The target is an OmpA-like domain-containing protein from Variovorax, possibly just one domain of it.

Target sequence: MQTQLSFEGNSAALDRSQVIKLSQWLDRSYANFSTYTRASIEVGASGAAPHEAKALAEQRAANAARALRMLLKTELPITTVARGYRSPVNGLDDSNDFASLQLYPDVEGLKLPDCNPVPIPGFKR

Starting minibinder sequence: MDKEVKKRLFKELKDFYEIAKKDSEKGKRAGRVWLEVNKDEYTEEEQEIFKELIENLPKFPKYLN

The predicted pose of the binder on its target:
Amino acid sequence: MQTQLSFEGNSAALDRSQVIKLSQWLDRSYANFSTYTRASIEVGASGAAPHEAKALAEQRAANAARALRMLLKTELPITTVARGYRSPVNGLDDSNDFASLQLYPDVEGLKLPDCNPVPIPGFKR
Amino acid sequence: MDKEVKKRLFKELKDFYEIAKKDSEKGKRAGRVWLEVNKDEYTEEEQEIFKELIENLPKFPKYLN
């Protein structure tokens, strides 16, 4: 399960719309699978200096992880990666102001062939 | 703390209020998450007002009229 949140430039704040988007995404994620084993968050930020951009991305990652942790039904590992990007001269790289979130469903007992993946099992026994 | 401050703070929760009208716990939970992540943007008094307003969603407090 994957979703993306957005941030305004120079801000680490999670806007109300982004918290709602995250909450709704988790509702859909739990409708698909009852259990997840881990989450990952990749966060970007742009800035004039790469180390300042990385610090902003780290703040964004912390906010996203805290929001996700509060919304999850069970405690699970959350890993974060924060990347700082130098702003381009013409400002075309504002797409770096993102958080990509992924949840990994518990599919234990599903054996996937190396070259022929099977559908995720939805059966109950 | 006057009524105008509480009225302004309630307007900031409008999106959570709209969700809470359909599912009160879902609206409250989203509001709690938003406040916890963003609480450093607000005074301690404003945080307590937000907490009260969020826990009463979807109720529209009469003192905000």

Every structure and binding outcome here is a computational prediction, and none comes from an assay.

Problem: Asn38, in the binder's second helix, hydrogen-bonds to the backbone of target Leu14. Is the Asn38→Ser variant predicted to bind less well than the starting design?

Solution: No, about as well. The shorter serine only grazes Leu14, which suggests that the hydrogen bond contributes little. The starting design remains the current lead.

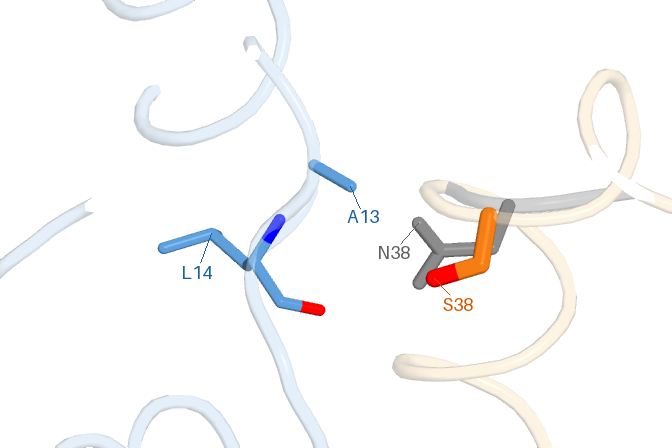
Asn38→Ser beside target Ala13 and Leu14, with the old side chain gray, the new one orange and the target's residues blue. The close-ups each come from a single predicted structure, whose polar contacts are dashed; the description keeps to bonds found in a majority of the models.

Problem: Glu12, in the binder's first helix, makes a salt bridge and a backbone hydrogen bond with target Arg16. Val33, in the second, sits against target Val19, Ala67, Met70 and Leu71. Does Glu12→Phe/Val33→Tyr improve predicted binding?

Solution: No, it makes it far worse, and the variant cannot be placed reliably on the target. Phenylalanine cannot form a salt bridge, and tyrosine may be too bulky for the valine's site, but this step does not separate the two effects.

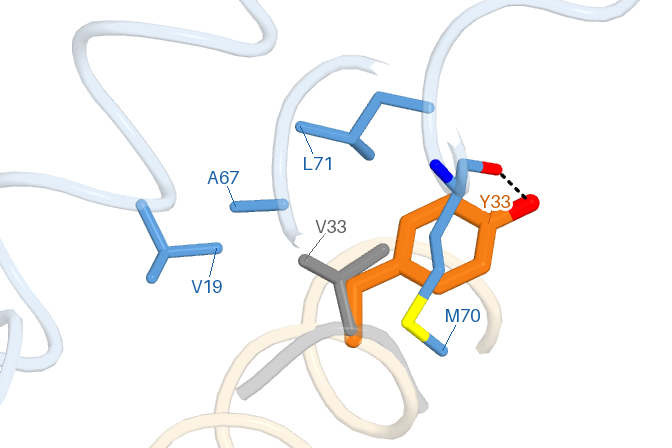
Val33→Tyr with target Val19, Ala67, Met70 and Leu71.

Problem: Binder Val33 occupies that hydrophobic patch, while Asn38 bonds to the backbone of target Leu14. What happens to predicted binding with Val33→Ile/Asn38→Phe?

Solution: It gets much weaker, with no dependable binding arrangement. Both replacements add bulk, so crowding at either site is plausible.

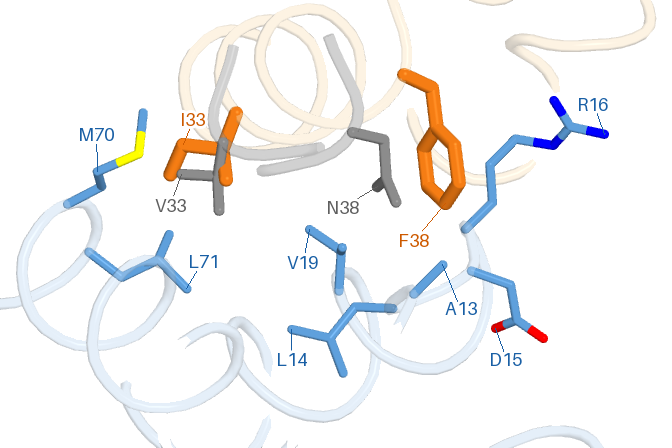
Val33→Ile/Asn38→Phe amid target residues including Leu14, Val19, Met70 and Leu71.

Problem: In the binder's second helix, Arg29 lies against target Leu71 and hydrogen-bonds to the backbones of Met70 and Leu71, while Arg32 just brushes Met70. Is Arg29→Pro/Arg32→Thr expected to bind less well than the current lead?

Solution: Yes, far less well, and its position on the target is uncertain. Proline lacks the amide hydrogen a helix needs, and threonine also favors helices less than arginine does, so the pair may distort this stretch of the binding face.

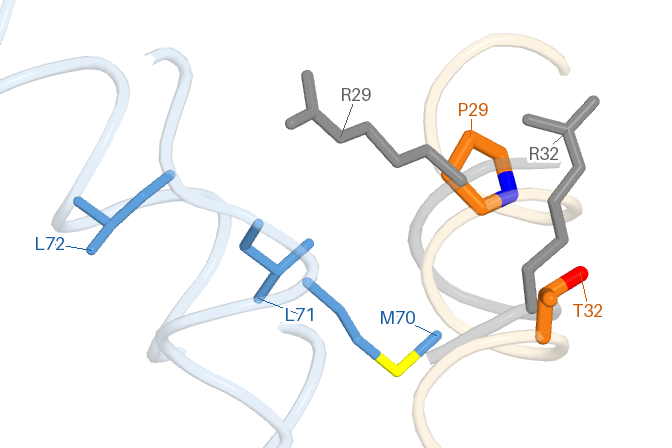
Arg29→Pro/Arg32→Thr near target Met70, Leu71 and Leu72.

Problem: Binder Glu12 holds target Arg16 through a salt bridge and a backbone hydrogen bond. Does Glu12→Trp improve modelled binding?

Solution: No, it makes it worse. Tryptophan keeps the hydrogen bond and rests against Arg16, while binder Asp15 leaves target Ile20 and takes over the salt bridge. That rearrangement apparently does not make up for losing the acid at position 12.

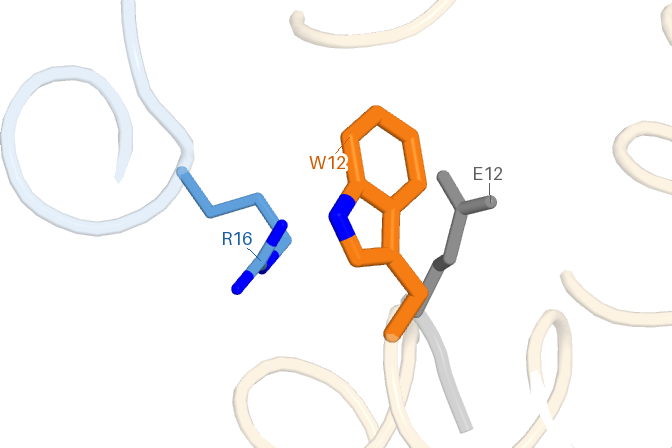
Glu12→Trp next to target Arg16.

Problem: Phe16, in the binder's first helix, contacts target Arg16 and Ile20. Glu36, in the second, contacts target Arg66 and Met70. What does the model expect from Phe16→Ile/Glu36→His?

Solution: Binding gets much weaker. Both new residues keep the same partners, and only the contact between binder Asp15 and target Ile20 disappears, so the contacts hardly explain the drop. Losing the flat ring or the negative charge near Arg66 could matter.

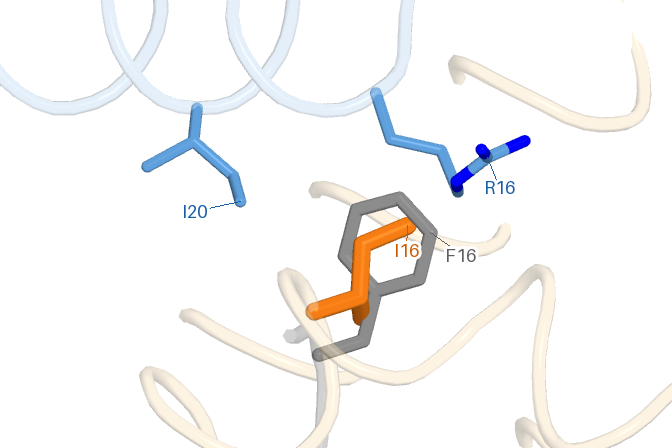
Phe16→Ile with target Arg16 and Ile20.

Problem: In the binder's second helix, Ala30 scarcely reaches target Val19, and Trp34 lies against target Arg16 and Val19. Is Ala30→Phe/Trp34→Asp predicted to bind less well than the current lead?

Solution: Yes, by a large margin, and no trustworthy complex emerges. Aspartate puts a small, charged group where a broad ring covered nonpolar surface, and phenylalanine may overfill position 30. Either could be responsible.

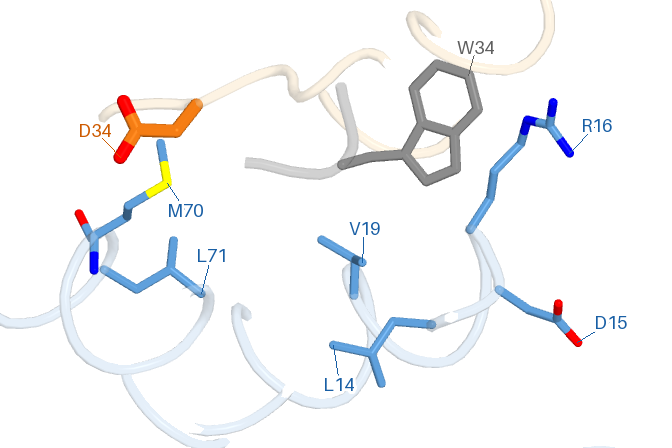
Trp34→Asp near target Arg16 and Val19, with the variant laid onto the earlier design's pose.

Problem: Binder Phe16 touches target Arg16 and Ile20, and binder Ile19, one helical turn along, also touches Ile20. Does Phe16→Tyr/Ile19→Val improve computed binding?

Solution: No, it is far worse. Tyrosine keeps both partners, reaches target Val19 and hydrogen-bonds to the Arg16 backbone, while valine still meets Ile20. These contacts do not account for the loss. Burying a hydroxyl may be costly, or the smaller valine may cover Ile20 less well.

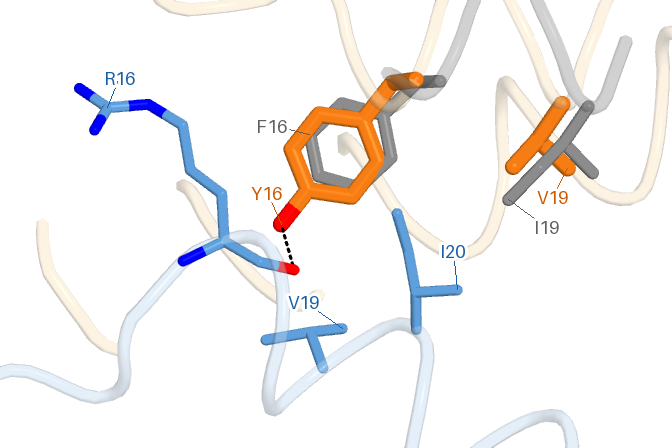
Phe16→Tyr/Ile19→Val with target Arg16, Val19 and Ile20.

Problem: Binder Val33 nestles among target Val19, Ala67, Met70 and Leu71. What happens to predicted binding if we go with Val33→Lys?

Solution: It weakens greatly, and the model finds no convincing placement. This replacement comes alone, so it shows that position 33 is sensitive. A long, charged side chain probably suits neither the size nor the chemistry of this nonpolar site.

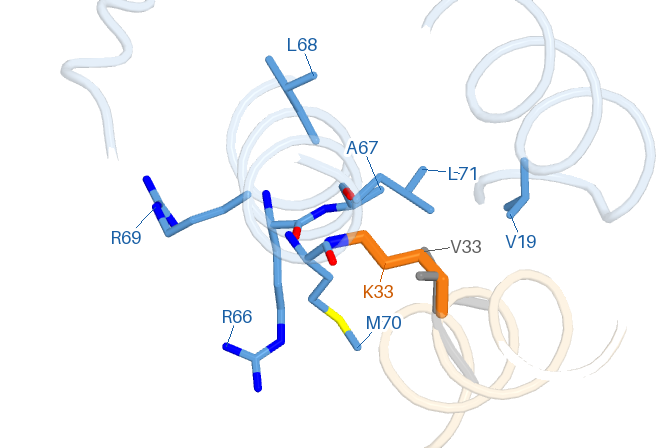
Val33→Lys among target Val19, Ala67, Met70 and Leu71, with the variant superimposed on the earlier design's pose.

Problem: Binder Glu12 forms a salt bridge and a hydrogen bond with target Arg16, and Trp34 covers target Arg16 and Val19. Is Glu12→Ser/Trp34→Phe expected to bind less well than the current lead?

Solution: Yes, less well. Serine makes only glancing contact with Arg16, and binder Asp15 again picks up the salt bridge. Phenylalanine keeps the tryptophan's partners and adds target Asp15. The result fits a preference for glutamate at 12, though the smaller ring may share the cost.

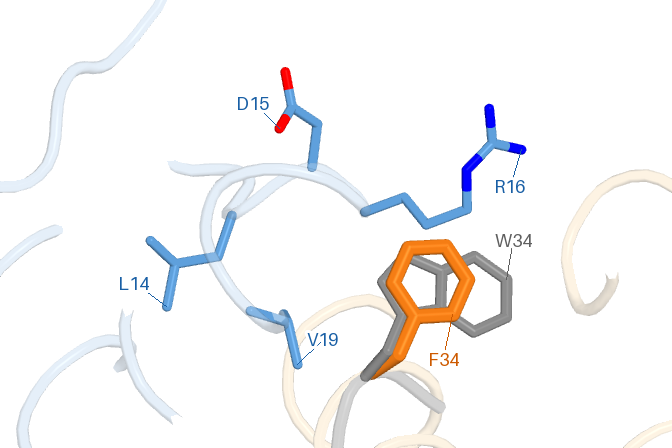
Trp34→Phe with target Leu14, Asp15, Arg16 and Val19.

Problem: Asp15, in the binder's first helix, rests against target Ile20. Does Asp15→Glu improve predicted binding?

Solution: No, it is roughly neutral. The longer acid contacts target Arg16 instead, so this position seems to have some freedom. The starting design is still the current lead.

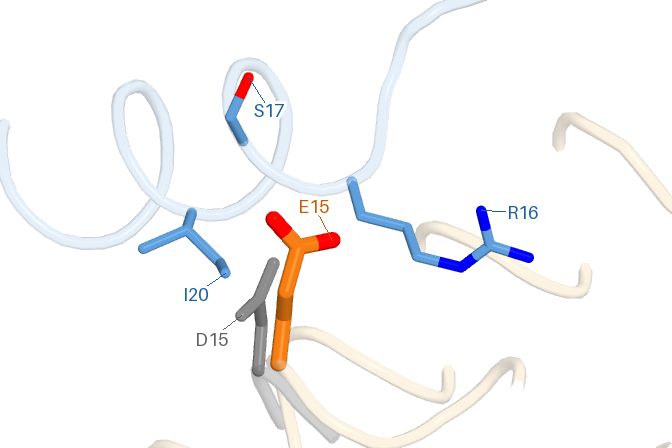
Asp15→Glu near target Arg16, Ser17 and Ile20.

Problem: Binder Ala30 makes only faint contact with target Val19. What happens to modelled binding with Ala30→Leu?

Solution: It improves. Leucine reaches target Val19 and Ser23, and binder Asn38 gains a contact with target Ala13. The larger nonpolar side chain probably fills space that alanine leaves empty. This variant becomes the current lead.

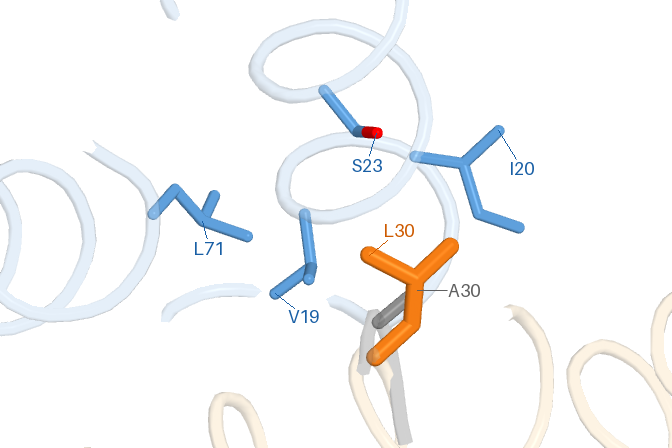
Ala30→Leu with target Val19, Ile20, Ser23 and Leu71.

Problem: In the current lead, Leu30 meets target Val19 and Ser23, and Glu36 lies against target Met70. Is Leu30→Lys/Glu36→Asp predicted to bind less well?

Solution: Yes, far less well, with no reliable docking position. Lysine brings a charge to a largely nonpolar spot, while aspartate shortens the reach toward Met70 and is less suited to a helix. Their shares of the loss are unknown.

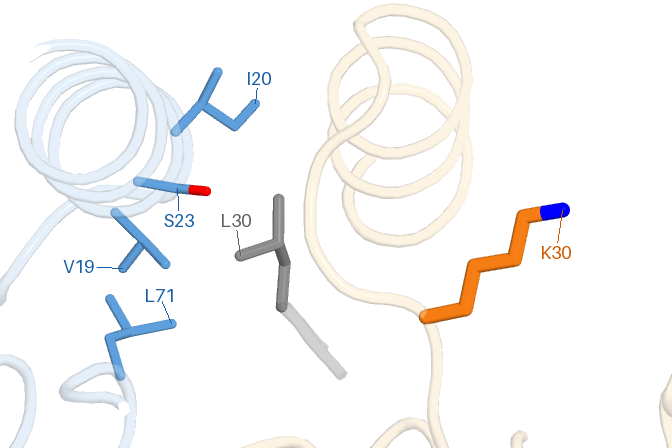
Leu30→Lys near target Val19 and Ser23, with the variant overlaid on the earlier design's pose.

Problem: The current lead's Asp15 touches target Arg16, and its Leu30 touches target Val19 and Ser23. Does Asp15→Pro/Leu30→Ala improve computed binding?

Solution: No, it stays about level. Proline keeps the Arg16 contact, alanine only skims Val19, and binder Asn38 loses target Ala13. Since leucine outperformed alanine earlier, proline may be offsetting the reversal, though its contacts do not show how. The current lead keeps Asp15 and Leu30.

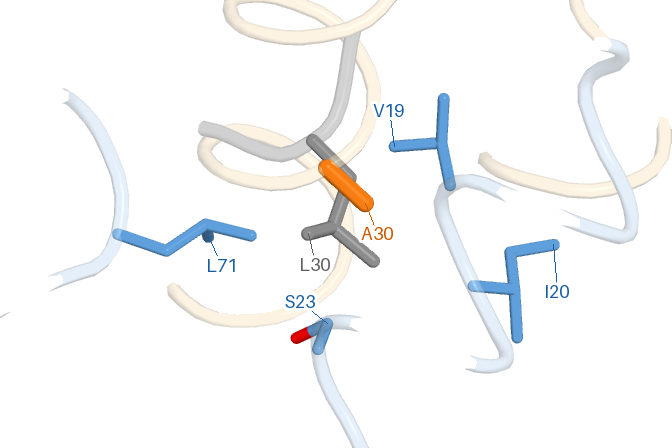
Leu30→Ala with target Val19, Ile20, Ser23 and Leu71.

Problem: Binder Asp15 contacts target Arg16, while Gly31, in the second helix, has no consistent target contact. What is predicted for Asp15→Pro/Gly31→Ala?

Solution: Binding improves. Proline stays against Arg16, alanine makes no lasting target contact, and binder Arg29 regains its hydrogen bond to the backbone of target Met70. Alanine may steady the helix better than flexible glycine, and the previous step hints that proline helps, but this step isolates neither. Both replacements join Leu30 in the current lead.

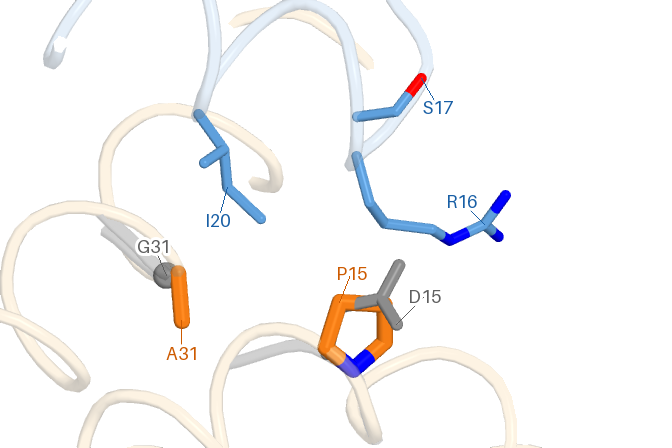
Asp15→Pro/Gly31→Ala, shown with target Arg16, Ser17 and Ile20.

Problem: Binder Phe16 lies against target Arg16 and Ile20. Is Phe16→Leu expected to bind less well than the current lead?

Solution: Yes, much less well, although leucine touches the same two residues. With no other replacement involved, the loss belongs to this position. The flat phenyl ring probably fits against the arginine and isoleucine in a way a branched side chain cannot.

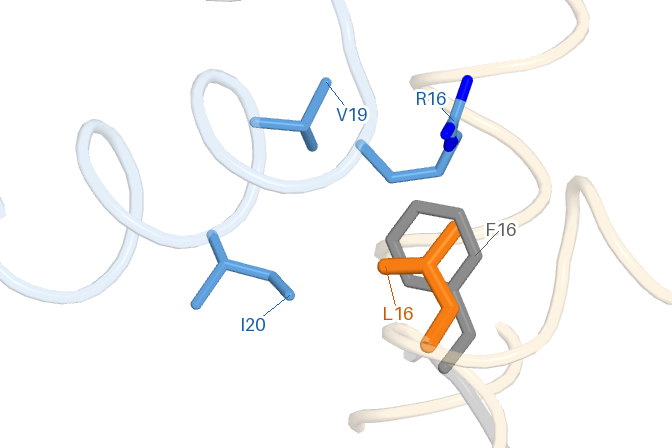
Phe16→Leu with target Arg16, Val19 and Ile20.

Problem: Binder Phe16 contacts target Arg16 and Ile20, and Val37, in the second helix, sits among target Leu14, Asn63, Arg66 and Ala67. Does Phe16→Glu/Val37→Asn improve predicted binding?

Solution: No, it makes it worse. Glutamate forms a salt bridge with Arg16 but loses Ile20, and asparagine trades the valine's snug contacts for a hydrogen bond to Arg66. Binder Glu36 gains a salt bridge to Arg66, and Arg29 shifts a backbone hydrogen bond from target Met70 to Leu72. Meanwhile, binder Glu12 loses its salt bridge and Trp34 loses target Val19. The new polar contacts seem not to repay what is given up.

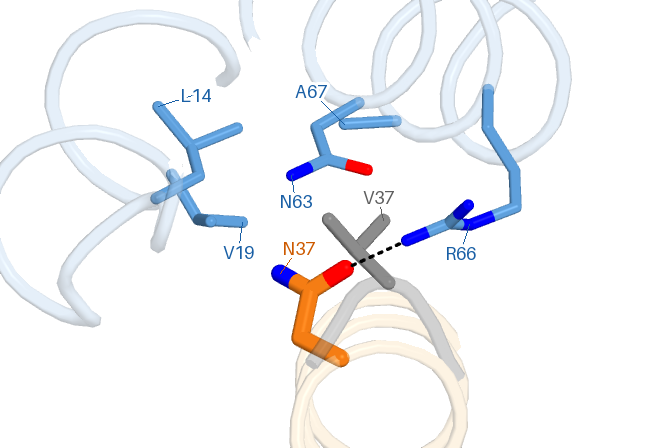
Val37→Asn with target Leu14, Asn63, Arg66 and Ala67.

Problem: Binder Arg29 rests on target Leu71 and hydrogen-bonds to the Met70 and Leu71 backbones. Phe60, in a binder loop, has no regular target contact. What happens to modelled binding with Arg29→Leu/Phe60→Ser?

Solution: It is roughly unchanged, and the current lead stands. Leucine keeps the Leu71 contact without the hydrogen bonds, serine stays off the interface, and binder Glu36 gains a backbone hydrogen bond with target Arg66. The arginine's bonds appear dispensable here, suggesting that the earlier proline variant suffered from more than their loss.

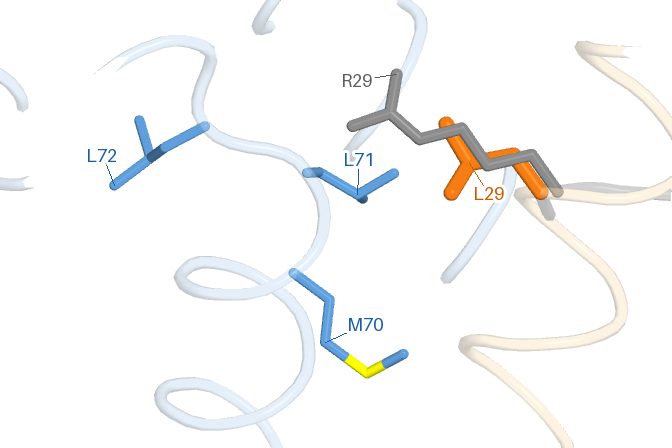
Arg29→Leu near target Met70, Leu71 and Leu72.

The best design overall carries Asp15→Pro/Ala30→Leu/Gly31→Ala. It has a confidently modelled interface and is predicted to bind far better than the starting design.

Final sequence: MDKEVKKRLFKELKPFYEIAKKDSEKGKRLARVWLEVNKDEYTEEEQEIFKELIENLPKFPKYLN

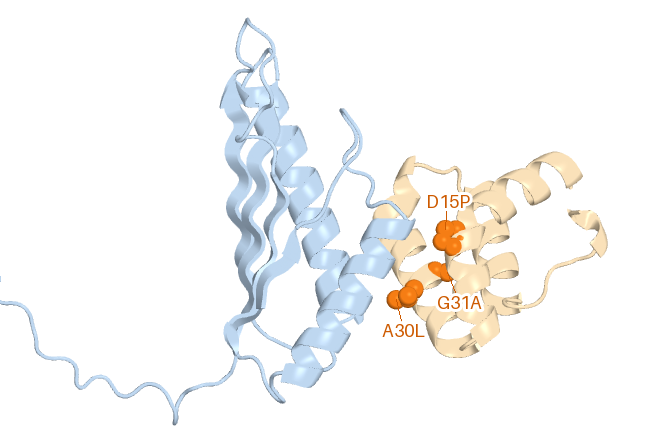
The final complex, with the target pale blue, the binder pale orange and the side chains that differ from the start as orange spheres.

For this target, the predictions favor a largely nonpolar face on the binder's second helix. Leucine at 30 reaches target Val19 and Ser23, a compact valine at 33 fits among Val19, Ala67, Met70 and Leu71, and valine at 37 sits between Leu14, Asn63, Arg66 and Ala67. Trp34 covers target Arg16 and Val19, though it and Val37 are never replaced alone. On the first helix, the predictions favor glutamate at 12 to pair with target Arg16, and phenylalanine at 16 to lie against Arg16 and Ile20, with Ile19 alongside. Pro15 and Ala31 are favored together.

Binder Lys26 keeps a salt bridge with target Asp27, but its value is untested. The side-chain hydrogen bonds at binder positions 29 and 38 appear negotiable. The predictions argue against replacing Phe16 or Glu12 and against lysine at 33. Less directly, they also disfavor bulk at 33, charge at 30 or 34, a polar residue at 37 and proline at 29.